# Fitting a nanobody to an enterococcal AraC effector-binding domain

The surface this nanobody covers is a patchwork of helix, strand and loop, with aromatic side chains set among charged ones. It belongs to an AraC effector-binding domain-containing protein from Enterococcus, and the sequence here may be just one domain of that protein. Nobody has measured binding for these designs: every structure and outcome comes from a prediction model.

The target sequence: MDFCVESMDAFQLLGKAERQFINIVQANKFWDLCKQDGTLERLTRYSTSLDKEYIGIADSSSYDGKSYLYYIATPFDGNAIPDGFMTIHLPASLWIKFTCSSFVLDTANKDIWAYIYSEFFPASEYKPTEYQLEVYPCGDGSYSENKAEIWISVKTKA

The starting nanobody, a VHH of 125 residues: QVQLVESGGGSVQAGGSLRLSCAASGNTSSLELMGWFRQGPGKEREGVASINRKKDRRYYTDSVKGRFTISQDNAKNTIYLQMNSLKPEDTAMYFCAGADWVALGGHEPYAYQYWGRGTQVTVSS

This is the structural model for those sequences.
Amino acid sequence: MDFCVESMDAFQLLGKAERQFINIVQANKFWDLCKQDGTLERLTRYSTSLDKEYIGIADSSSYDGKSYLYYIATPFDGNAIPDGFMTIHLPASLWIKFTCSSFVLDTANKDIWAYIYSEFFPASEYKPTEYQLEVYPCGDGSYSENKAEIWISVKTKA
Amino acid sequence: QVQLVESGGGSVQAGGSLRLSCAASGNTSSLELMGWFRQGPGKEREGVASINRKKDRRYYTDSVKGRFTISQDNAKNTIYLQMNSLKPEDTAMYFCAGADWVALGGHEPYAYQYWGRGTQVTVSS
């Protein structure tokens, strides 16, 4: 799986949060709800990115032993928060960005995560920190509809 | 390297109790997540309980809530699994696992870097 390492300044997103319970929760259900109720369409309208990407965010710093906060969001640099949304602020960090097929990501999430945490990180000079992002192109037909990225916030091992 | 060594397995009648121990040794200063998994015959390995050692936060799979307790002794780099009211369906090989970071699949085997050899628990009816 191809990857690159990138240092990024802090950035802001607009989206919705849901607390996901480890033994019950499927992020797919939250994605489906947001698709069906018009949330994703609204995020596309407010997005300040040219790509209008959707971003799923798992925040490990919110993990309480049974659940964590998960967000569905898009890049947003405005000051007025649209009704029903919140801003999410991600800190400046080093990121590892994996490129994968959005089709493969959706059907093989366990295999990809197993590779990342069981093979990639142990062999690398990096350790994961608080954030795991799933970056989907919004897909207006001009972007590769089968491409997605996984972004993991990291720091170098001590 | 971290080494994990389980102990405390054995055979017990239904309704009985056992206490498993897992001692961690080696480079344990970065060891953040520890947990217990089990694997019955012909089944996939499943998470039972976990503890974030630094935040002292604990998780249990539904089938063991109220019966099993995970705990730790940081001075000994050891975690425990107190198993009460044991049932025949608790029969499995029990594995200790550990990781230097918290992955959000914390109850999936892929979230863990270090594994013990396992200790057998057998509950007879």
């Amino acid at each position: 799986m191809d990857f690159c390492v990138e240092s990024m300044d802090a950035f802001q997103l607009l989206g919705k949060a849901e607390r996901q319970f480890i033994n019950i929760v499927q992020a797919n259900k939250f994605w489906d709800l947001c698709k069906q109720d018009g949330t994703l369409e609204r995020l596309t309208r407010y997005s300040t990115s040219l790509d209008k990407e959707y971003i799923g965010i798992a925040d490990s710093s919110s993990y309480d032993g049974k659940s964590y906060l998960y967000y569905i969001a898009t890049p947003f640099d405005g000051n007025a928060i649209p009704d029903g949304f919140m801003t999410i602020h991600l800190p400046a960090s080093l990121w590892i960005k994996f490129t994968c097929s959005s089709f493969v990501l959706d059907t093989a999430n366990k295999d990809i995560w197993a590779y990342i945490y069981s093979e990639f990180f142990p062999a690398s000079e990096y350790k994961p920190t608080e954030y795991q992002l799933e970056v989907y192109p919004c897909g207006d037909g001009s972007y590769s509809e089968n491409k997605a990225e996984i972004w993991i916030s990291v720091k170098t091992k001590a | 390297q971290v080494q994990l060594v389980e102990s405390g397995g054995g055979s017990v009648q239904a309704g009985g109790s056992l206490r498993l121990s897992c001692a961690a040794s080696g480079n344990t200063s970065s060891l953040e997540l520890m947990g217990w998994f089990r694997q019955g015959p012909g089944k996939e390995r499943e998470g039972v309980a976990s503890i974030n050692r630094k935040k002292d936060r604990r998780y249990y799979t539904d089938s063991v809530k109220g019966r099993f307790t995970i705990s730790q002794d940081n001075a000994k780099n050891t975690i425990y699994l107190q198993m009460n009211s044991l049932k025949p369906e608790d029969t499995a090989m029990y594995f200790c696992a550990g990781a230097d970071w918290v992955a959000l699949g914390g109850h999936e085997p892929y979230a863990y870097q270090y594994w013990g050899r396992g200790t057998q628990v057998t509950v007879s009816s």

Residues are numbered sequentially along each chain, not by an antibody scheme. Each trial mutates the best design so far, called the reference, and is compared with it. Mutations are always in the binder, in the loops known as CDR1, CDR2 and CDR3.

## 1. R58L

R58, in CDR2, only grazes the target's loop residue G65. Is predicted binding lost with R58L? No, it is roughly preserved, and the starting design remains the reference.

Leucine brushes the target's D64 and G65. Elsewhere, binder E32 gains a salt bridge to target K127, while binder Y59 lets go of target K66. So marginal a position probably has little use for arginine's charge.

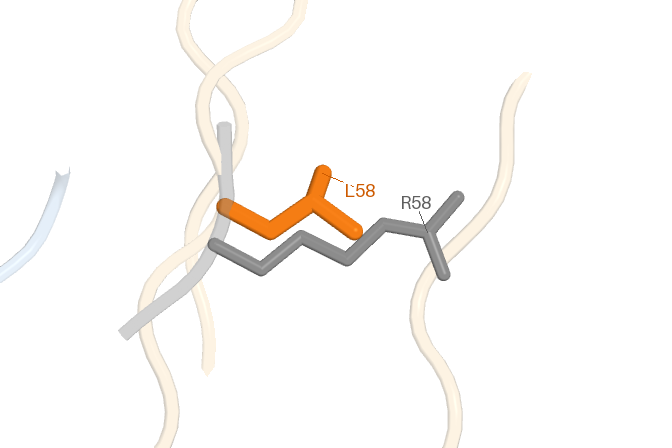
R58L, with no target residue near enough to draw; in the close-ups, old side chains are gray, new ones orange and target residues blue. Each close-up shows one of several predicted models, with close polar atoms joined by dashes; the text goes by what most predictions agree on, which may be fewer bonds.

## 2. H107A

H107, in CDR3, rests against the target's loop residue I22. Does H107A favor binding or disfavor it in the model? It disfavors it, and the mutation is dropped.

Alanine scarcely reaches I22. A methyl group likely cannot replace the surface that the histidine ring offers.

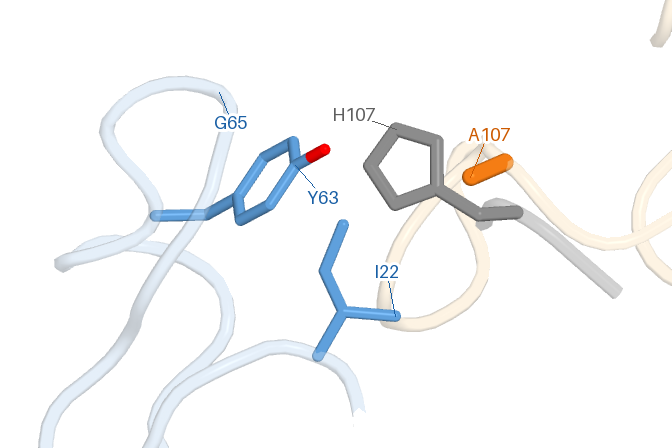
H107A beside the target's I22, Y63 and G65.

## 3. A103L

A103, in CDR3, sits against Y117 on a target helix. Is the A103L variant a predicted improvement over the reference? No, it is a step backward, so alanine stays.

The model cannot place this variant with confidence, which leaves no new contacts to read. Both residues are nonpolar, so the likely problem is finding room for leucine's extra bulk.

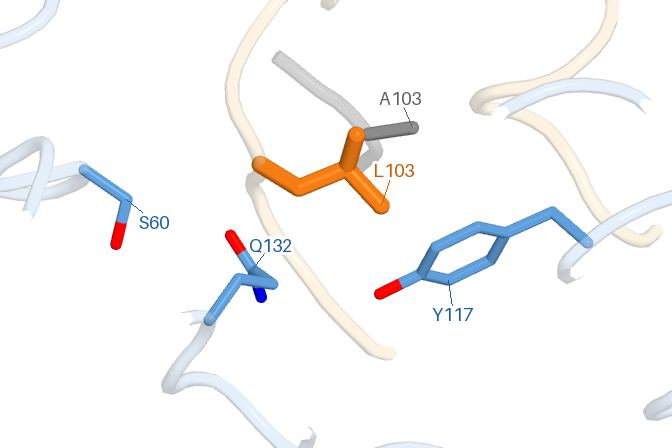
A103L with the target's S60, Y117 and Q132.

## 4. W101I

W101, in CDR3, spans the target's helical F121 and P122 and its strand residues K127 and P128. Would W101I be a step backward for this binder? Yes, predicted binding worsens sharply, and tryptophan is kept.

No reliable binding arrangement emerges. Tryptophan's broad, flat rings suit prolines, aromatic neighbors and the hydrocarbon stem of a lysine. Compact isoleucine presumably cannot cover the same patch.

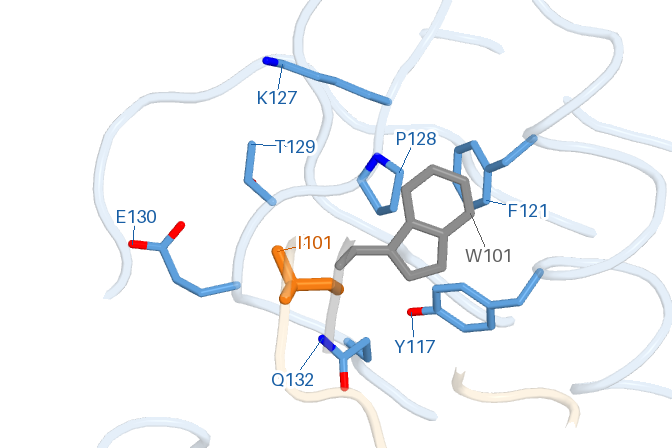
W101I among target residues including Y117, F121, K127 and P128.

## 5. H107M

H107M puts methionine in place of the CDR3 histidine that leans on target I22. True or false: this variant is expected to outperform the reference. False, it is expected to underperform, and H107 stays.

Its placement on the target is uncertain. With both alanine and methionine falling short, the site seems to want more than a greasy side chain, perhaps histidine's flat shape or its polar nitrogens.

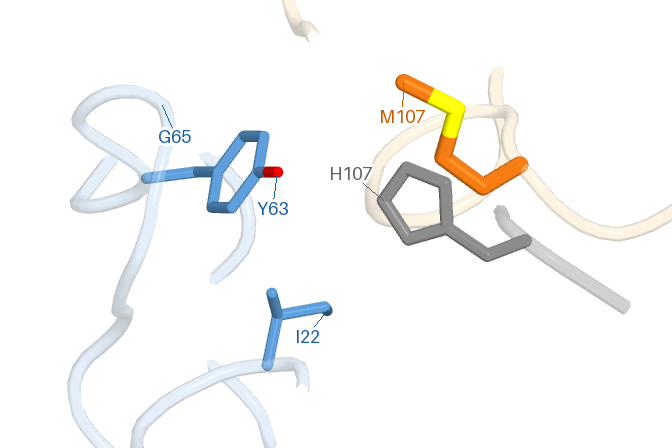
H107M near the target's I22, Y63 and G65.

## 6. Y59L

Y59, in CDR2, lies against the target's G65 and K66. Is binding lost with Y59L? Yes, predicted binding declines, and the reference is unchanged.

The model settles on no trustworthy complex. A ring can lie flat along the exposed backbone of a glycine, something branched leucine may do less well.

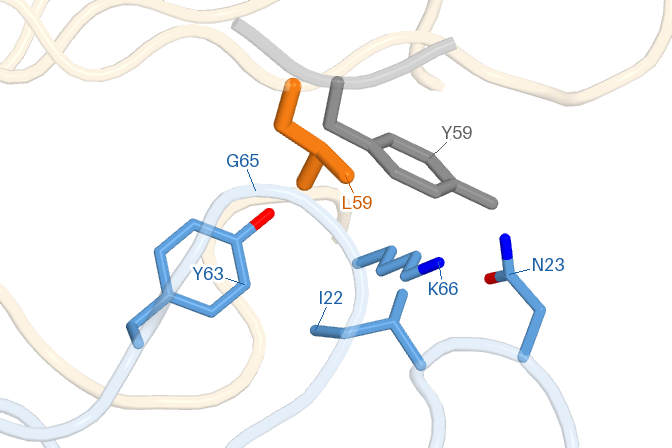
Y59L with the target's I22, N23, Y63, G65 and K66.

## 7. R57I, R58I and G106P

In CDR2, R57 just skims target Y63 and R58 skims G65, while G106 in CDR3 has no lasting contact with the target. Do R57I, R58I and G106P together favor binding or disfavor it? They favor it, the model predicts, and this triple mutant becomes the reference.

I57 now nestles against the target's Y63 and D64, and P106 meets I22 and Y63. I58 still only grazes G65. Binder Y59 leaves G65 and K66 and is now found against I22.

Nonpolar surface around Y63 is a plausible benefit, and proline may also stiffen CDR3. Because the mutations arrive together, none can claim the credit alone.

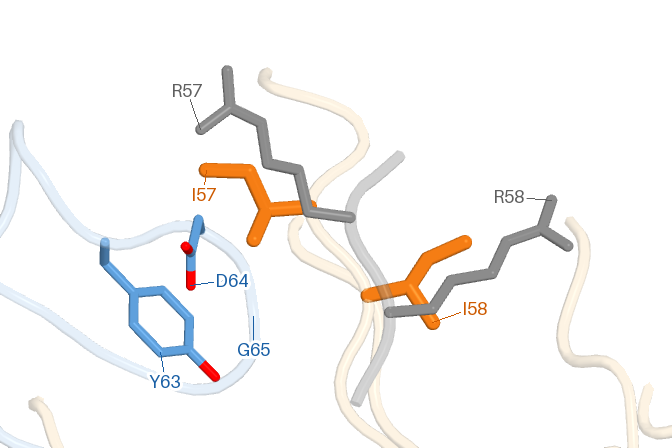
R57I and R58I beside the target's Y63, D64 and G65.

## 8. Y59F, V102Y and Y110Q

Y59 in CDR2 touches target I22. In CDR3, V102 has no consistent partner, while Y110 lies along the target's helical W113, A114 and Y117. Is a variant with Y59F, V102Y and Y110Q an improvement for predicted binding? No, it is a big step backward, and all three are discarded.

The model is unsure where this binder sits. Removing the ring at 110 from an aromatic helix face is one suspect, but added bulk at 102 or the missing hydroxyl at 59 could also be responsible.

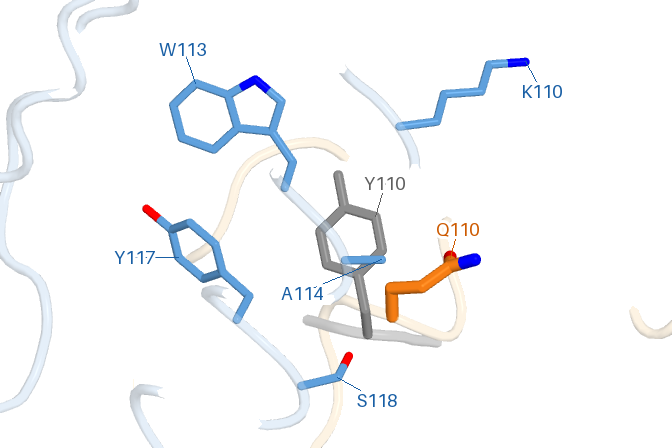
Y110Q with the target's K110, W113, A114, Y117 and S118.

## 9. I57N, A103W and E108D

I57 in CDR2 contacts the target's Y63 and D64. In CDR3, A103 meets target Y117, and E108 forms a salt bridge with the target's helical K110. Would combining I57N, A103W and E108D be a step backward? Yes, computed binding is much worse, and none is carried forward.

No dependable model of the complex results. Asparagine gives up nonpolar surface, tryptophan adds bulk where leucine already fared poorly, and aspartate shortens the reach to the lysine. Any of these could contribute.

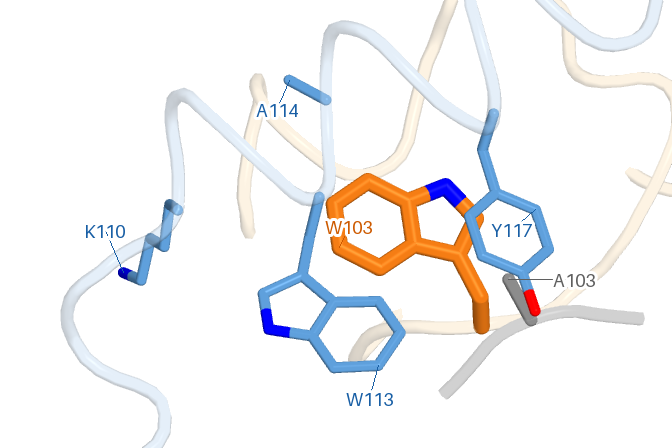
A103W with the target's K110, W113, A114 and Y117.

## 10. N52D

N52, in CDR2, makes no persistent contact with the target. True or false: the N52D variant would outperform the reference in predicted binding. True, it would, and it becomes the new reference.

Aspartate finds no regular partner on the target either, so contacts do not explain the gain. One guess is that its negative charge steadies CDR2, where the binder's own R53, K54 and K55 follow directly.

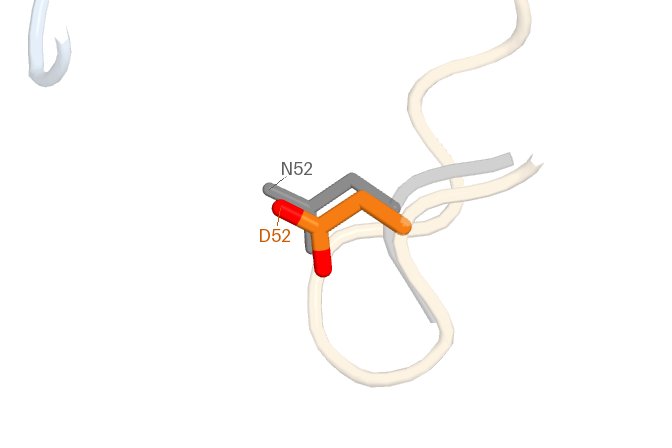
N52D, with no target residue close enough to appear.

## 11. Y59R

Y59 of CDR2 still rests on target I22. Is modelled binding lost with Y59R? Yes, it declines steeply, so tyrosine is retained.

Arginine hydrogen-bonds to the backbone of target S60 and leans on Y63, but the whole binder moves. Its I57 loses target D64, and its L104 loses Y63 and Y68. The new hydrogen bond apparently comes at the price of more valuable packing.

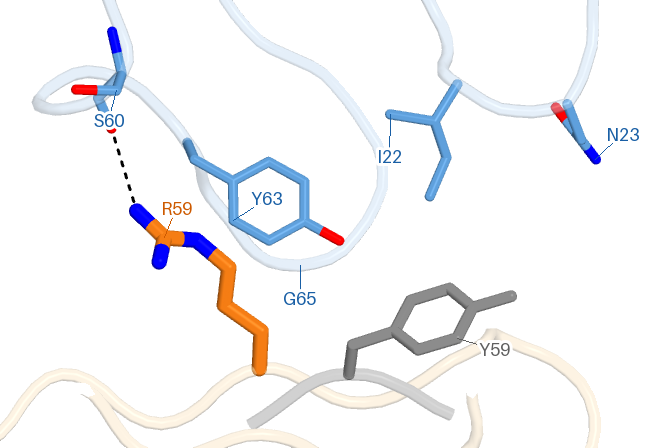
Y59R among the target's I22, N23, S60, Y63 and G65.

## 12. G105A

G105 lies between L104 and P106 in CDR3 and has no stable contact with the target. Does G105A favor predicted binding or disfavor it? It favors it, and this variant takes over as the reference.

Alanine makes no lasting contact itself. However, binder Y59 gains a hydrogen bond to the target's loop residue N23, and binder E108 now lies snugly against target K110. Alanine allows fewer backbone shapes than glycine, so it may help hold CDR3 in a useful conformation.

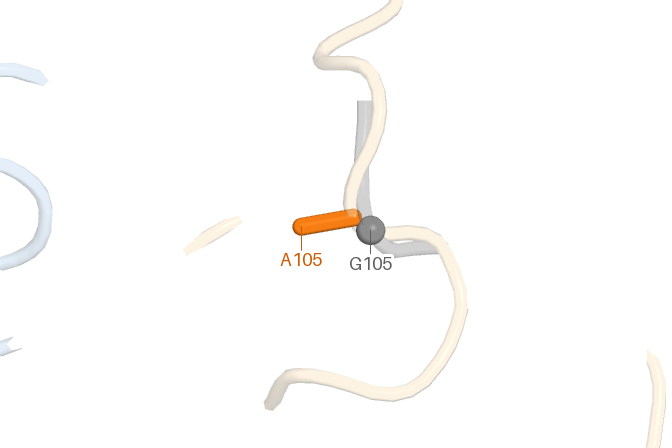
G105A, with no target residue near enough to be shown.

## 13. E32Y

In the current reference, E32 of CDR1 forms a salt bridge with target K127. Is the E32Y variant an improvement in the model? No, it is a large step backward, and glutamate stays.

Tyrosine establishes no regular contact. Across the interface, binder Y59 loses its hydrogen bond to target N23, and binder H107 trades its contact with N23 for a hydrogen bond to the backbone of I22. The lost charge pair is the simplest explanation, though those distant changes may add to the cost.

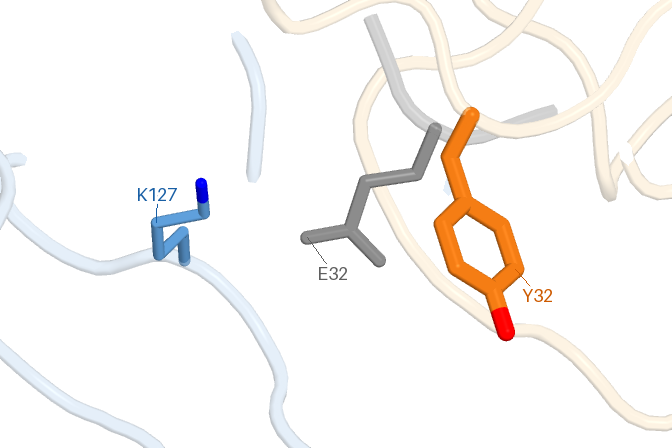
E32Y and the target's K127.

## 14. L104F

L104, in CDR3, fits among the target's A58, S60, Y63 and Y68. Would L104F be a step backward for this binder? Yes, expected binding worsens, and leucine is kept.

Phenylalanine holds on to S60 and Y63 but loses the strand residues A58 and Y68. Its larger, rigid ring probably cannot settle into the space that leucine fills.

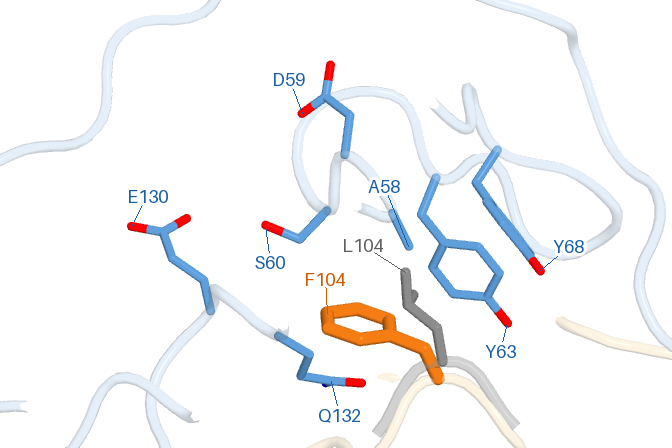
L104F surrounded by target residues including A58, S60, Y63 and Y68.

## 15. Y59W

Y59 of CDR2 now both touches target I22 and hydrogen-bonds to N23. True or false: the Y59W variant would outperform the reference. False, the two are predicted to roughly tie, so the reference stands.

Tryptophan keeps I22 and picks up G65, but lacks the bond to N23. The extra ring surface may offset that loss. Set beside leucine and arginine, this suggests a preference for an aromatic side chain, although phenylalanine cannot be judged because it appears only with other mutations.

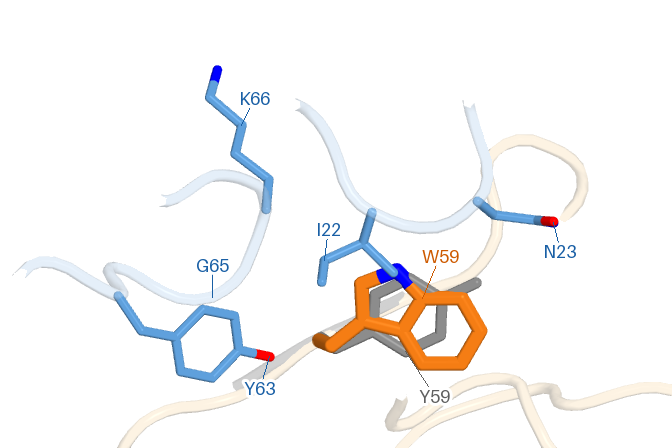
Y59W with the target's I22, N23, Y63, G65 and K66.

## The resulting design

The best design is the one from trial 12, carrying N52D, R57I, R58I, G105A and G106P. It is predicted to bind far better than the starting nanobody, and the model is confident about its interface.

Its sequence: QVQLVESGGGSVQAGGSLRLSCAASGNTSSLELMGWFRQGPGKEREGVASIDRKKDIIYYTDSVKGRFTISQDNAKNTIYLQMNSLKPEDTAMYFCAGADWVALAPHEPYAYQYWGRGTQVTVSS

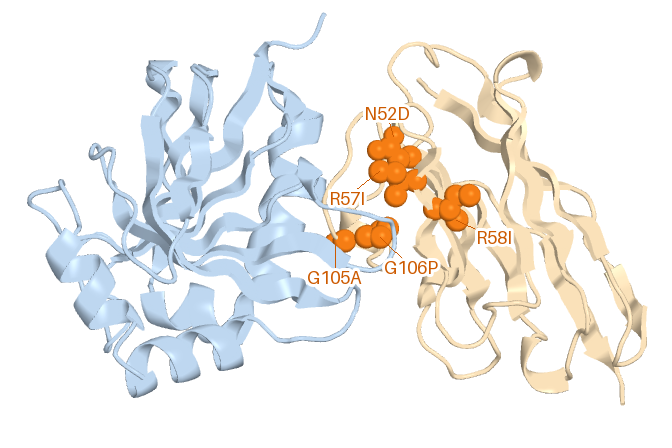
The whole final complex, with the target in pale blue, the binder in pale orange and the side chains that differ from the start as orange spheres.

## What this target wants

The predictions favor an interface carried mainly by CDR3. Binder position 101 wants a broad aromatic side chain, with tryptophan covering the target's Y117, F121, P122, K127 and P128. Position 103 does best small beside Y117, leucine suits 104, and histidine at 107 meets I22 and N23. Binder Y110 lines the helix and makes a backbone hydrogen bond with target S118, though it is never mutated alone.

Around the target's loops, the model favors tyrosine or tryptophan at binder position 59 and, as a set, I57, I58 and P106. It also prefers D52 and A105, which seem to act indirectly.

Three salt bridges complete the modelled interface: binder E32 to target K127, binder K55 to target E130, and binder E108 to target K110. Only the first is probed by a single mutation, and glutamate is strongly preferred there over tyrosine.

The predictions argue against shrinking W101, enlarging A103 or L104, swapping H107 for alanine or methionine, putting leucine or arginine at 59, and giving up the charge at 32.